Fitting a helical minibinder to a bacterial TIR domain

The starting design was a 90-residue minibinder that laid its first two helices against a TIR domain-containing protein from Anaerolineae. All structures here were computed, and each outcome is a prediction about binding rather than a measurement.

Target sequence: MNDLVFLAYSFKDIRRARRLRESLRQHGLRVWPDRTLMPGTPDWKTQVQKRLAEAGCVVVILSKDAPLSRWVWQIAGDAHHRQIPILPVLMDGDAGHILLVELEGEDWFDLRWSKNYAREVRYLVDAIRQYTADATVTIKGR

Starting binder sequence: SDREAMRELRRLGYEALRNVEDEEDFRELARLMIAVLDASPEERERVAEAGLEFLAKVREAEGRSTSSRGPVHRRLFSRFLAAARRFRRR

Predicted structure:
């Protein structure tokens, strides 16, 4: 079952990532990395690939810093290669940063504004559930 | 189709950036990739040509007696730029 949400972000966006991770978990979603789980073991690359294989989608936090992050580009490329849906979430900067990834449909989410944050999180959660449900429910016929 | 061509273009760019070791080189090439993707179809050829010319000048400045191919990441990025140049002309 591919119900994991892989959250990709620049190290400089760690506070935005913590906020978003908590929001997604409050909606019952399984999100990786867990918290401050950062690369530090010899097999972290293998662990990353394992988690990507379990992921129903990758949520990418976009900001002024995301295009300068090797990590963000690497995960975007890995997800692209594996054809895992990528959901870009703009948390700082401008909409041009979305170009870093190929959109699924026209789904991207603007979380830059406090007034809209809760609503956009709900839209993001709905999209996540559709993509994770698609990965697990394509076996219709009954 | 346009979607498949753009998808292949992105694949080339991601692969090229994966091979960049120097941090300043990485930031420079990542910006160039986004500029190519942001460019209108008319501008994309010019942006890609400028990028190829830049890479050629860097190769020349590094010396005439070095490997004829240059560093892997520049060869891969040259392929990305060449593909981007052709893509706008379908």
């Amino acid at each position: 079952m591919n119900d994991l949400v892989f959250l990709a972000y620049s190290f400089k966006d760690i506070r935005r990532a913590r906020r978003l991770r908590e929001s997604l978990r409050q909606h019952g979603l399984r999100v990786w990395p867990d918290r401050t789980l950062m690369p530090g073991t010899p097999d972290w690359k293998t662990q990353v690939q394992k988690r990507l294989a379990e992921a129903g989608c990758v949520v990418v936090i976009l900001s002024k810093d995301a295009p300068l992050s090797r990590w963000v580009w690497q995960i975007a490329g890995d997800a692209h290669h594996r054809q895992i849906p990528i959901l870009p979430v703009l948390m700082d900067g401008d909409a041009g940063h979305i170009l870093l990834v190929e959109l699924e449909g026209e789904d991207w989410f603007d979380l830059r504004w406090s007034k809209n944050y809760a609503r956009e999180v709900r839209y993001l959660v709905d999209a996540i559930r559709q993509y994770t449900a698609d990965a697990t429910v394509t076996i219709k016929g009954r | 189709s346009d979607r498949e061509a753009m998808r292949e273009l992105r694949r080339l760019g991601y692969e090229a950036l994966r091979n960049v070791e120097d941090e300043e080189d990485f930031r420079e090439l990542a910006r160039l990739m986004i500029a190519v993707l942001d460019a209108s179809p008319e501008e994309r050829e010019r942006v890609a040509e400028a990028g190829l010319e830049f890479l050629a000048k860097v190769r020349e400045a590094e010396g005439r007696s070095t490997s004829s191919r240059g560093p892997v990441h520049r060869r891969l990025f040259s392929r990305f730029l060449a593909a981007a140049r052709r893509f706008r002309r379908r």

On the binder's first helix, R3 and R7 formed salt bridges with target E102, and R18 with target D78. Binder R10 and Y14 hydrogen-bonded to the target backbone in the stretch from L99 to V101. Binder Y14, L17, F26, A30, M33 and I34 gathered around target W73. The turn between the helices offered backbone hydrogen bonds to target R70, which also paired with binder E23. Each candidate was made from the best design so far and compared with it.

With D22N+E23Q+F26Y, the modelled interface deteriorated sharply. No reliable pose emerged, so the new contacts were unknown. The edits removed two negative charges near target R70, including its salt-bridge partner E23, and added a hydroxyl to the ring lying against target W73. Either change could have been costly.

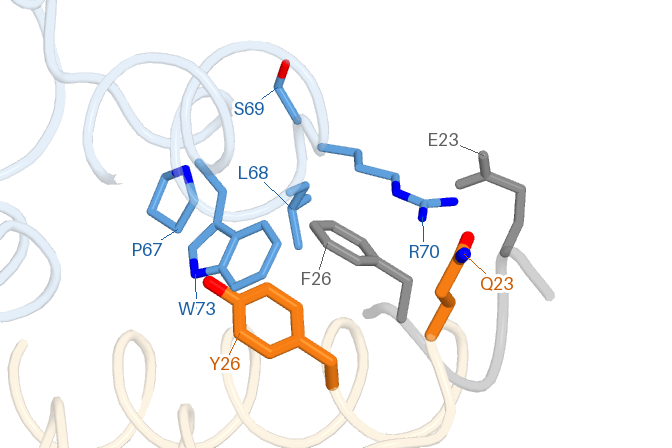
Binder edits F26Y and E23Q near target S69, R70 and W73, with old side chains in gray, new ones in orange and target residues in blue. Only one of the repeated predictions is pictured each time, with dashes for its possible hydrogen bonds; the description keeps to bonds found in a majority of the models.

The candidate D22Q+E23D was predicted to bind far more weakly, and it too could not be placed with confidence. Aspartate kept the charge at binder position 23 but shortened its reach, while glutamine removed the charge next door. Pairing with target R70 may depend on geometry as well as charge.

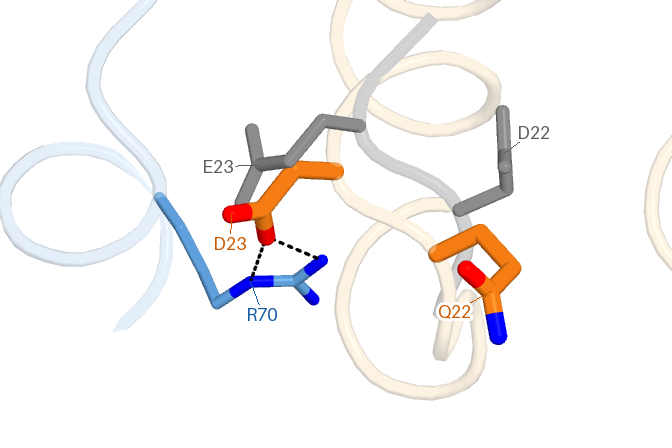
Binder edits E23D and D22Q beside target R70.

R7L+R10H+R11K caused a large deterioration, leaving no dependable model of the complex. Binder R7 had engaged target H80 and E102, and R10 had bonded to the target backbone. Leucine cannot form a salt bridge, and histidine lacks arginine's length and array of hydrogen-bond donors, so several polar links were put at risk together.

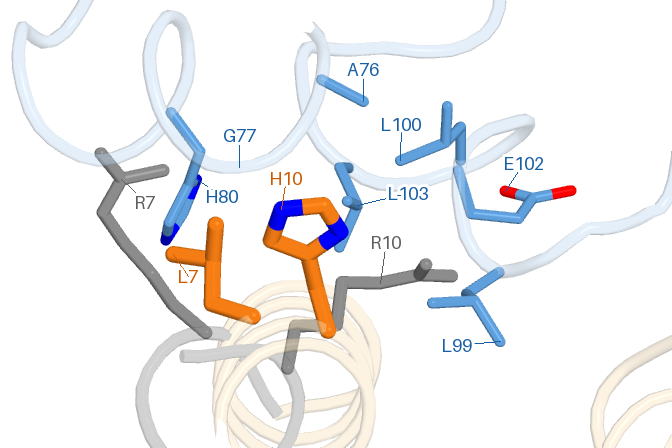
Binder edits R10H and R7L near target H80, L99, L100 and E102.

For Y14H+F26Y, predicted binding was much weaker and the pose uncertain. Both original rings had packed against target W73, and binder Y14 had also reached the backbone of target L100. The replacements were still aromatic, which suggested that ring size and polarity mattered too.

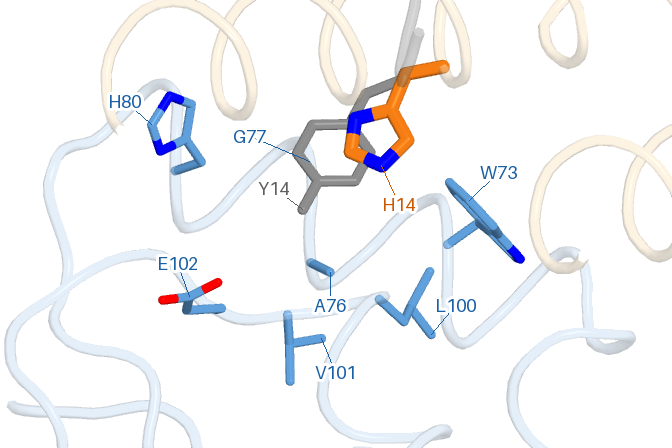
Binder edit Y14H among target W73, A76, G77, H80 and L100.

R10W+M33F+D38Y made the modelled interface far worse, with no trustworthy placement. Three bulky rings replaced binder residues that had met target W73 and the segment beginning at L99. Crowding was one plausible cause, and the loss of R10's hydrogen bonds another.

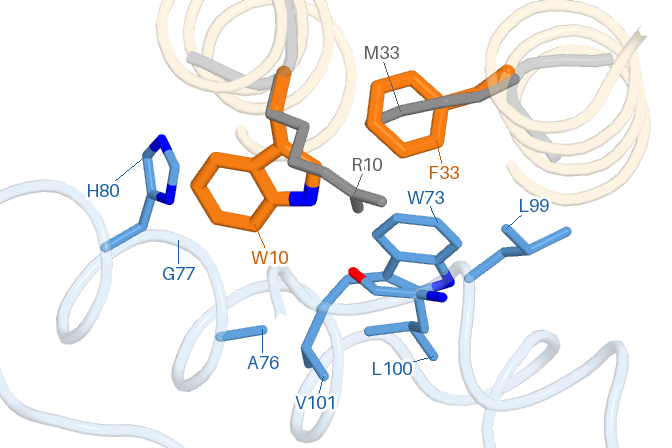
Binder edits R10W and M33F, overlaid on the earlier design's pose, near target W73 and L99 to V101.

With I34F+D38R+G51L, the modelled interface improved greatly. Binder I34 had touched target P67 and W73, and phenylalanine extended that packing to H97 and L100. At binder position 38, an aspartate lying against target L99 gave way to an arginine that formed a salt bridge with target D94. Binder L37 also gained packing on target W73 and L100, although R7 and R10 lost contact with target H80. L51, in the third helix, made no lasting contact. Fuller hydrophobic packing and a complementary charge were likely explanations, but no edit was tested alone. All three were carried forward.

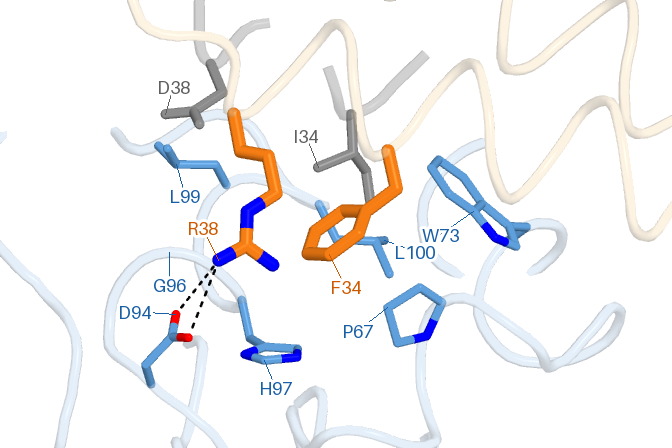
Binder edits I34F and D38R with target P67, W73, D94, H97 and L100.

R18G+F26A was predicted to bind more weakly. Glycine gave up the salt bridge to target D78, and alanine only grazed target R70 where phenylalanine had covered S69, R70 and W73. New packing on target L68 by binder A30 and R31 apparently did not compensate. Glycine may also have loosened the first helix.

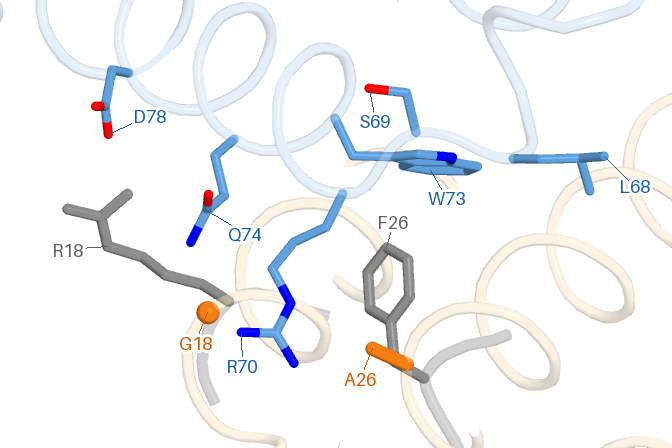
Binder edits F26A and R18G near target S69, R70, W73 and D78.

The modelled interface deteriorated severely with R10Q+Y14F+E23Q. Of R10's bonds to the backbone of target L99, L100 and V101, glutamine kept only the one to L99. Binder F14 still packed on target W73, but had no hydroxyl to offer L100. Binder Q23 reduced the salt bridge with target R70 to a hydrogen bond. Each edit weakened a polar link, and the losses probably added up.

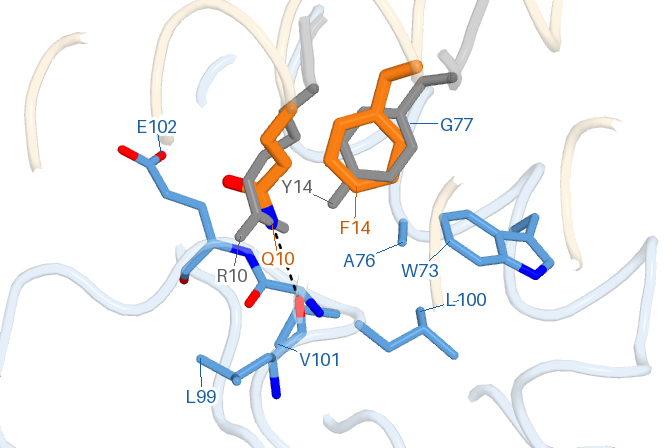
Binder edits Y14F and R10Q near target W73 and L99 to E102.

R11L+L52E was predicted to bind more tightly. Binder R11 had made no stable contact, whereas leucine packed against target H80, and a compact nonpolar side chain plausibly suited that ring better than a flexible, charged one. Position 52 stayed clear of the target, though an indirect contribution could not be excluded. Binder M6 and R31 gained packing on target L99 and L68 respectively, while a few contacts lapsed, including R10's bond to target L100. This candidate became the best design so far, and both edits were kept.

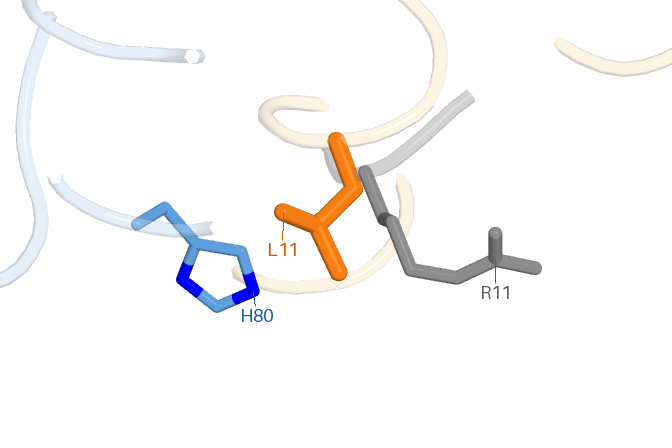
Binder edit R11L beside target H80.

L17M+V36A+V72R brought a steep deterioration in the modelled interface. Methionine packed on target W73 as leucine had, and the other two positions had no steady contact before or after. Binder F26 slipped off target W73 and R10 lost its bond to target V101, but the contacts did not readily explain so large a decline.

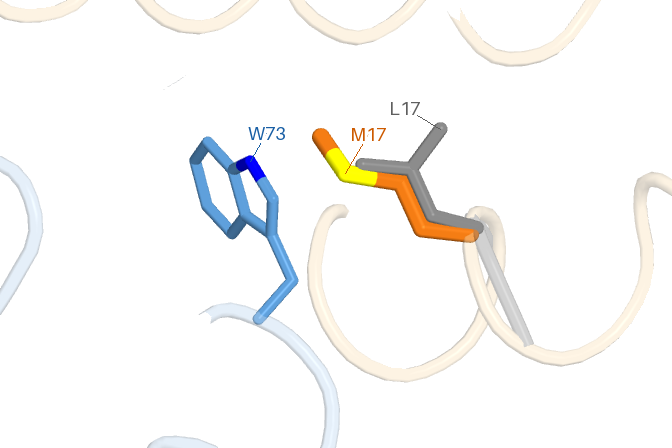
Binder edit L17M against target W73.

Predicted binding weakened with R10L+S68E. Leucine found hydrophobic partners in target L100 and L103, but could not replace the arginine's hydrogen bonds to target L99 and V101. Binder position 68 remained out of contact. Exposed backbone carbonyls generally favor a donor, which probably made this a poor exchange.

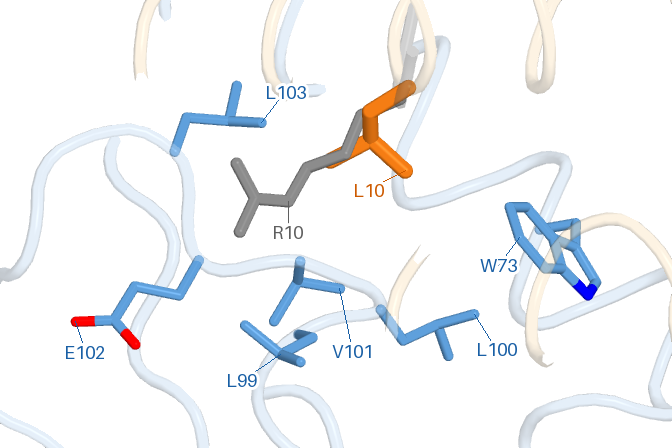
Binder edit R10L beside target L99 to L103.

R7K+R10L was likewise predicted to bind more weakly. Lysine moved the salt bridge from target E102 to E104, and leucine packed on target W73, L100, V101 and L103. Even with binder E15 newly bonded to target H81, the broader packing did not appear to make up for R10's hydrogen bonds.

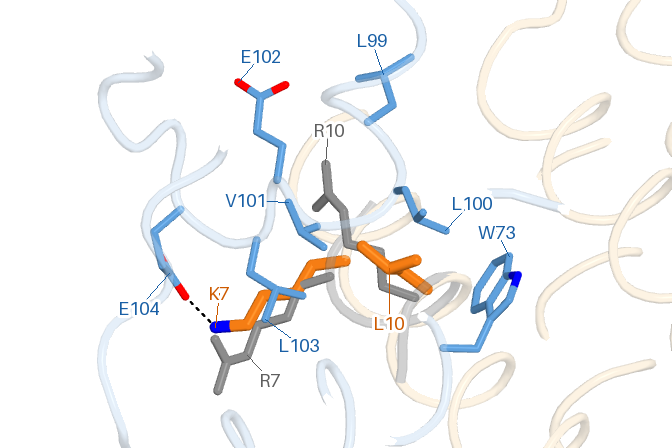
Binder edits R10L and R7K near target W73, L100, E102 and E104.

With L17M+V36A+H73A, the modelled interface deteriorated. Binder M17 again lay on target W73, and R10 again lost its bond to target V101. Binder positions 36 and 73 made no steady contact. The decline was milder than when V72R accompanied the same pair, hinting that this binder loop mattered indirectly. The effects of L17M and V36A remained inseparable.

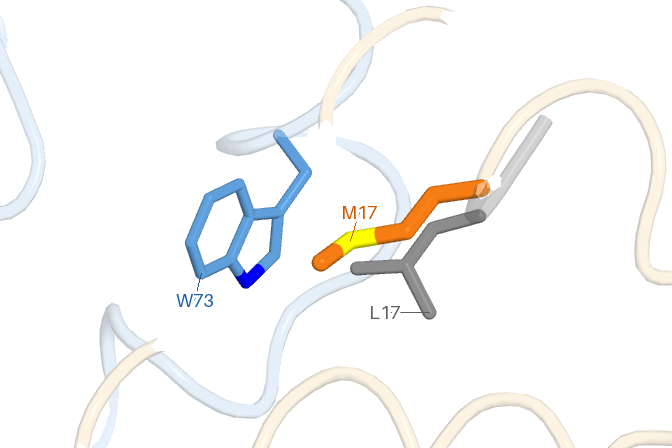
Binder edit L17M next to target W73.

The candidate L11M+V20A+L37F was predicted to bind more weakly. Phenylalanine turned a glancing contact into packing on target W73, L99 and L100, and alanine kept the backbone bond to target R70. However, methionine only brushed target H80, and binder M6 and R10 lost contacts with target L99 and V101 respectively. The larger ring may have displaced its neighbors, or the looser contact at H80 may have outweighed its gains.

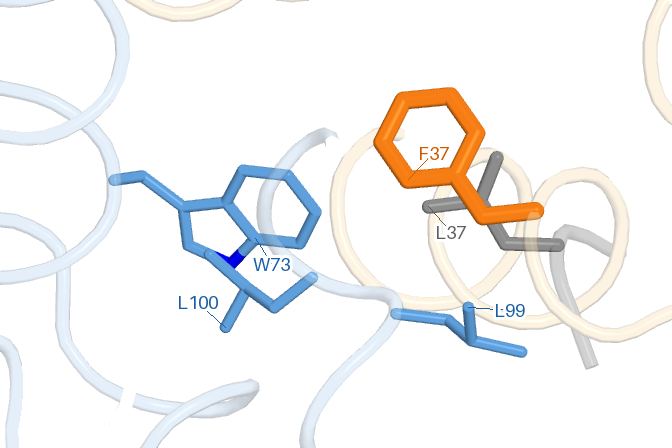
Binder edit L37F facing target W73, L99 and L100.

R18Q+F26Y+R27K left the modelled interface poorer. Glutamine exchanged the salt bridge with target D78 for packing on target Q74. Tyrosine bonded to the backbone of target S69 and R70 but no longer covered W73, while binder position 27 stayed marginal. The new hydrogen bonds seemed insufficient to repay the lost charge pair and aromatic packing.

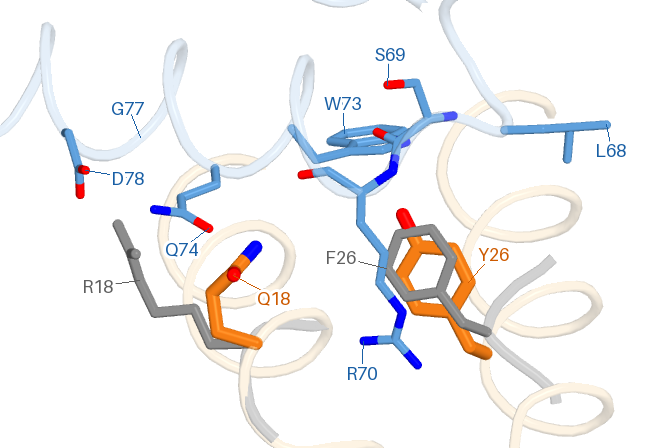
Binder edits F26Y and R18Q near target S69, R70, W73, Q74 and D78.

For L17R+R38Y, predicted binding was far weaker, and no pose could be trusted. Arginine put a charge where leucine had packed on target W73, and tyrosine removed the positive partner of target D94. Either mismatch might have unsettled the complex.

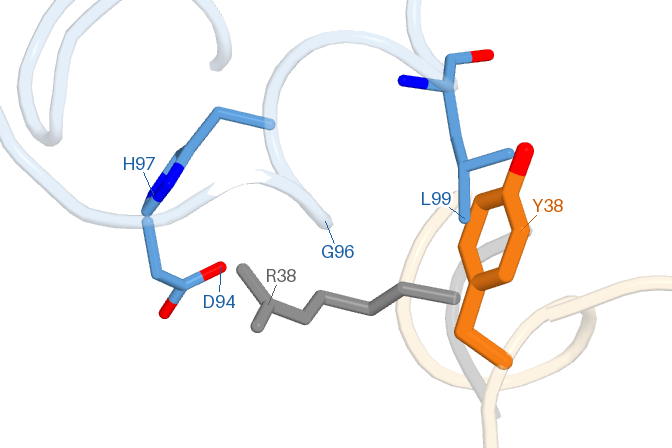
Binder edit R38Y, overlaid on the earlier design's pose, near target D94 and G96.

Y14M+F26Q produced a major deterioration in the modelled interface. Methionine touched target Q74 and G77 but lost W73, A76 and the hydrogen bond to L100. Glutamine retained only target R70, whose salt bridge with binder E23 also disappeared. Removing both rings probably stripped target W73 of much of its cover.

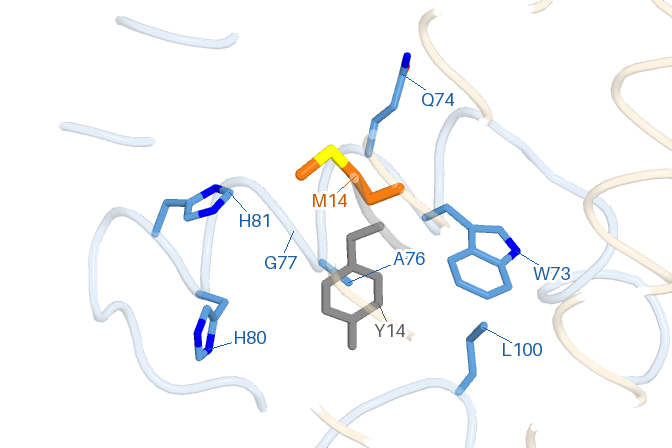
Binder edit Y14M near target W73, Q74, G77 and L100.

R10H+L11I+F34V was predicted to bind much more weakly. Isoleucine preserved packing on target H80, but histidine kept only the bond to target L99, losing the one to V101. Valine touched target P67 without reaching H97 or L100. Shorter side chains at binder positions 10 and 34 were the likely cause.

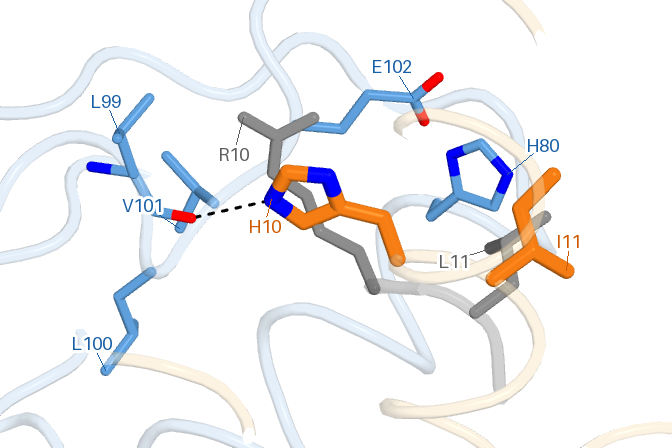
Binder edits R10H and L11I near target H80 and L99 to E102.

The best design overall carried R11L+I34F+D38R+G51L+L52E. It had a confidently modelled interface and was predicted to bind far more tightly than the starting design.

Final binder sequence: SDREAMRELRLLGYEALRNVEDEEDFRELARLMFAVLRASPEERERVAEALEEFLAKVREAEGRSTSSRGPVHRRLFSRFLAAARRFRRR

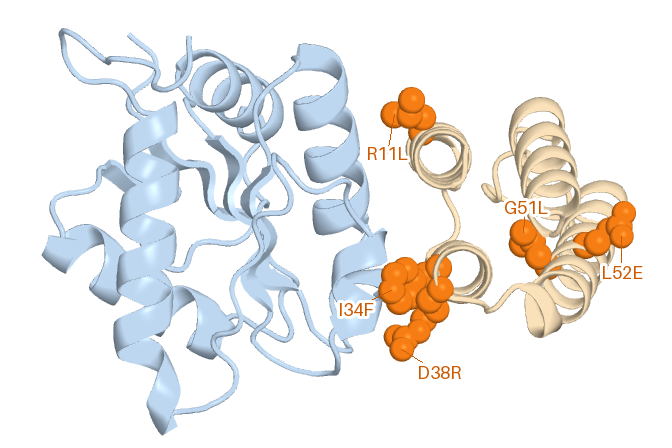
The whole final complex, with the target in pale blue, the binder in pale orange and the side chains that differ from the start as orange spheres.

The predictions favored a hydrophobic cradle for target W73, built from binder Y14, L17, F26 and A30. Beside it, they favored phenylalanine at binder position 34 to span target P67, H97 and L100, and leucine at position 11 against target H80. They also favored donors able to reach the target backbone: binder R10 for L99 and V101, and the hydroxyl of Y14 for L100. Around this core, the preferred charges were complementary, with binder R3 and R7 facing target E102, R18 facing D78, R38 facing D94, and E23 facing R70.

Because edits always came in groups, these preferences were inferences. The predictions argued against replacing R10, shrinking the aromatic side chains or making them more polar, and neutralizing or shortening the salt-bridge partners. Extra packing generally did not help when it came at the price of an established polar link.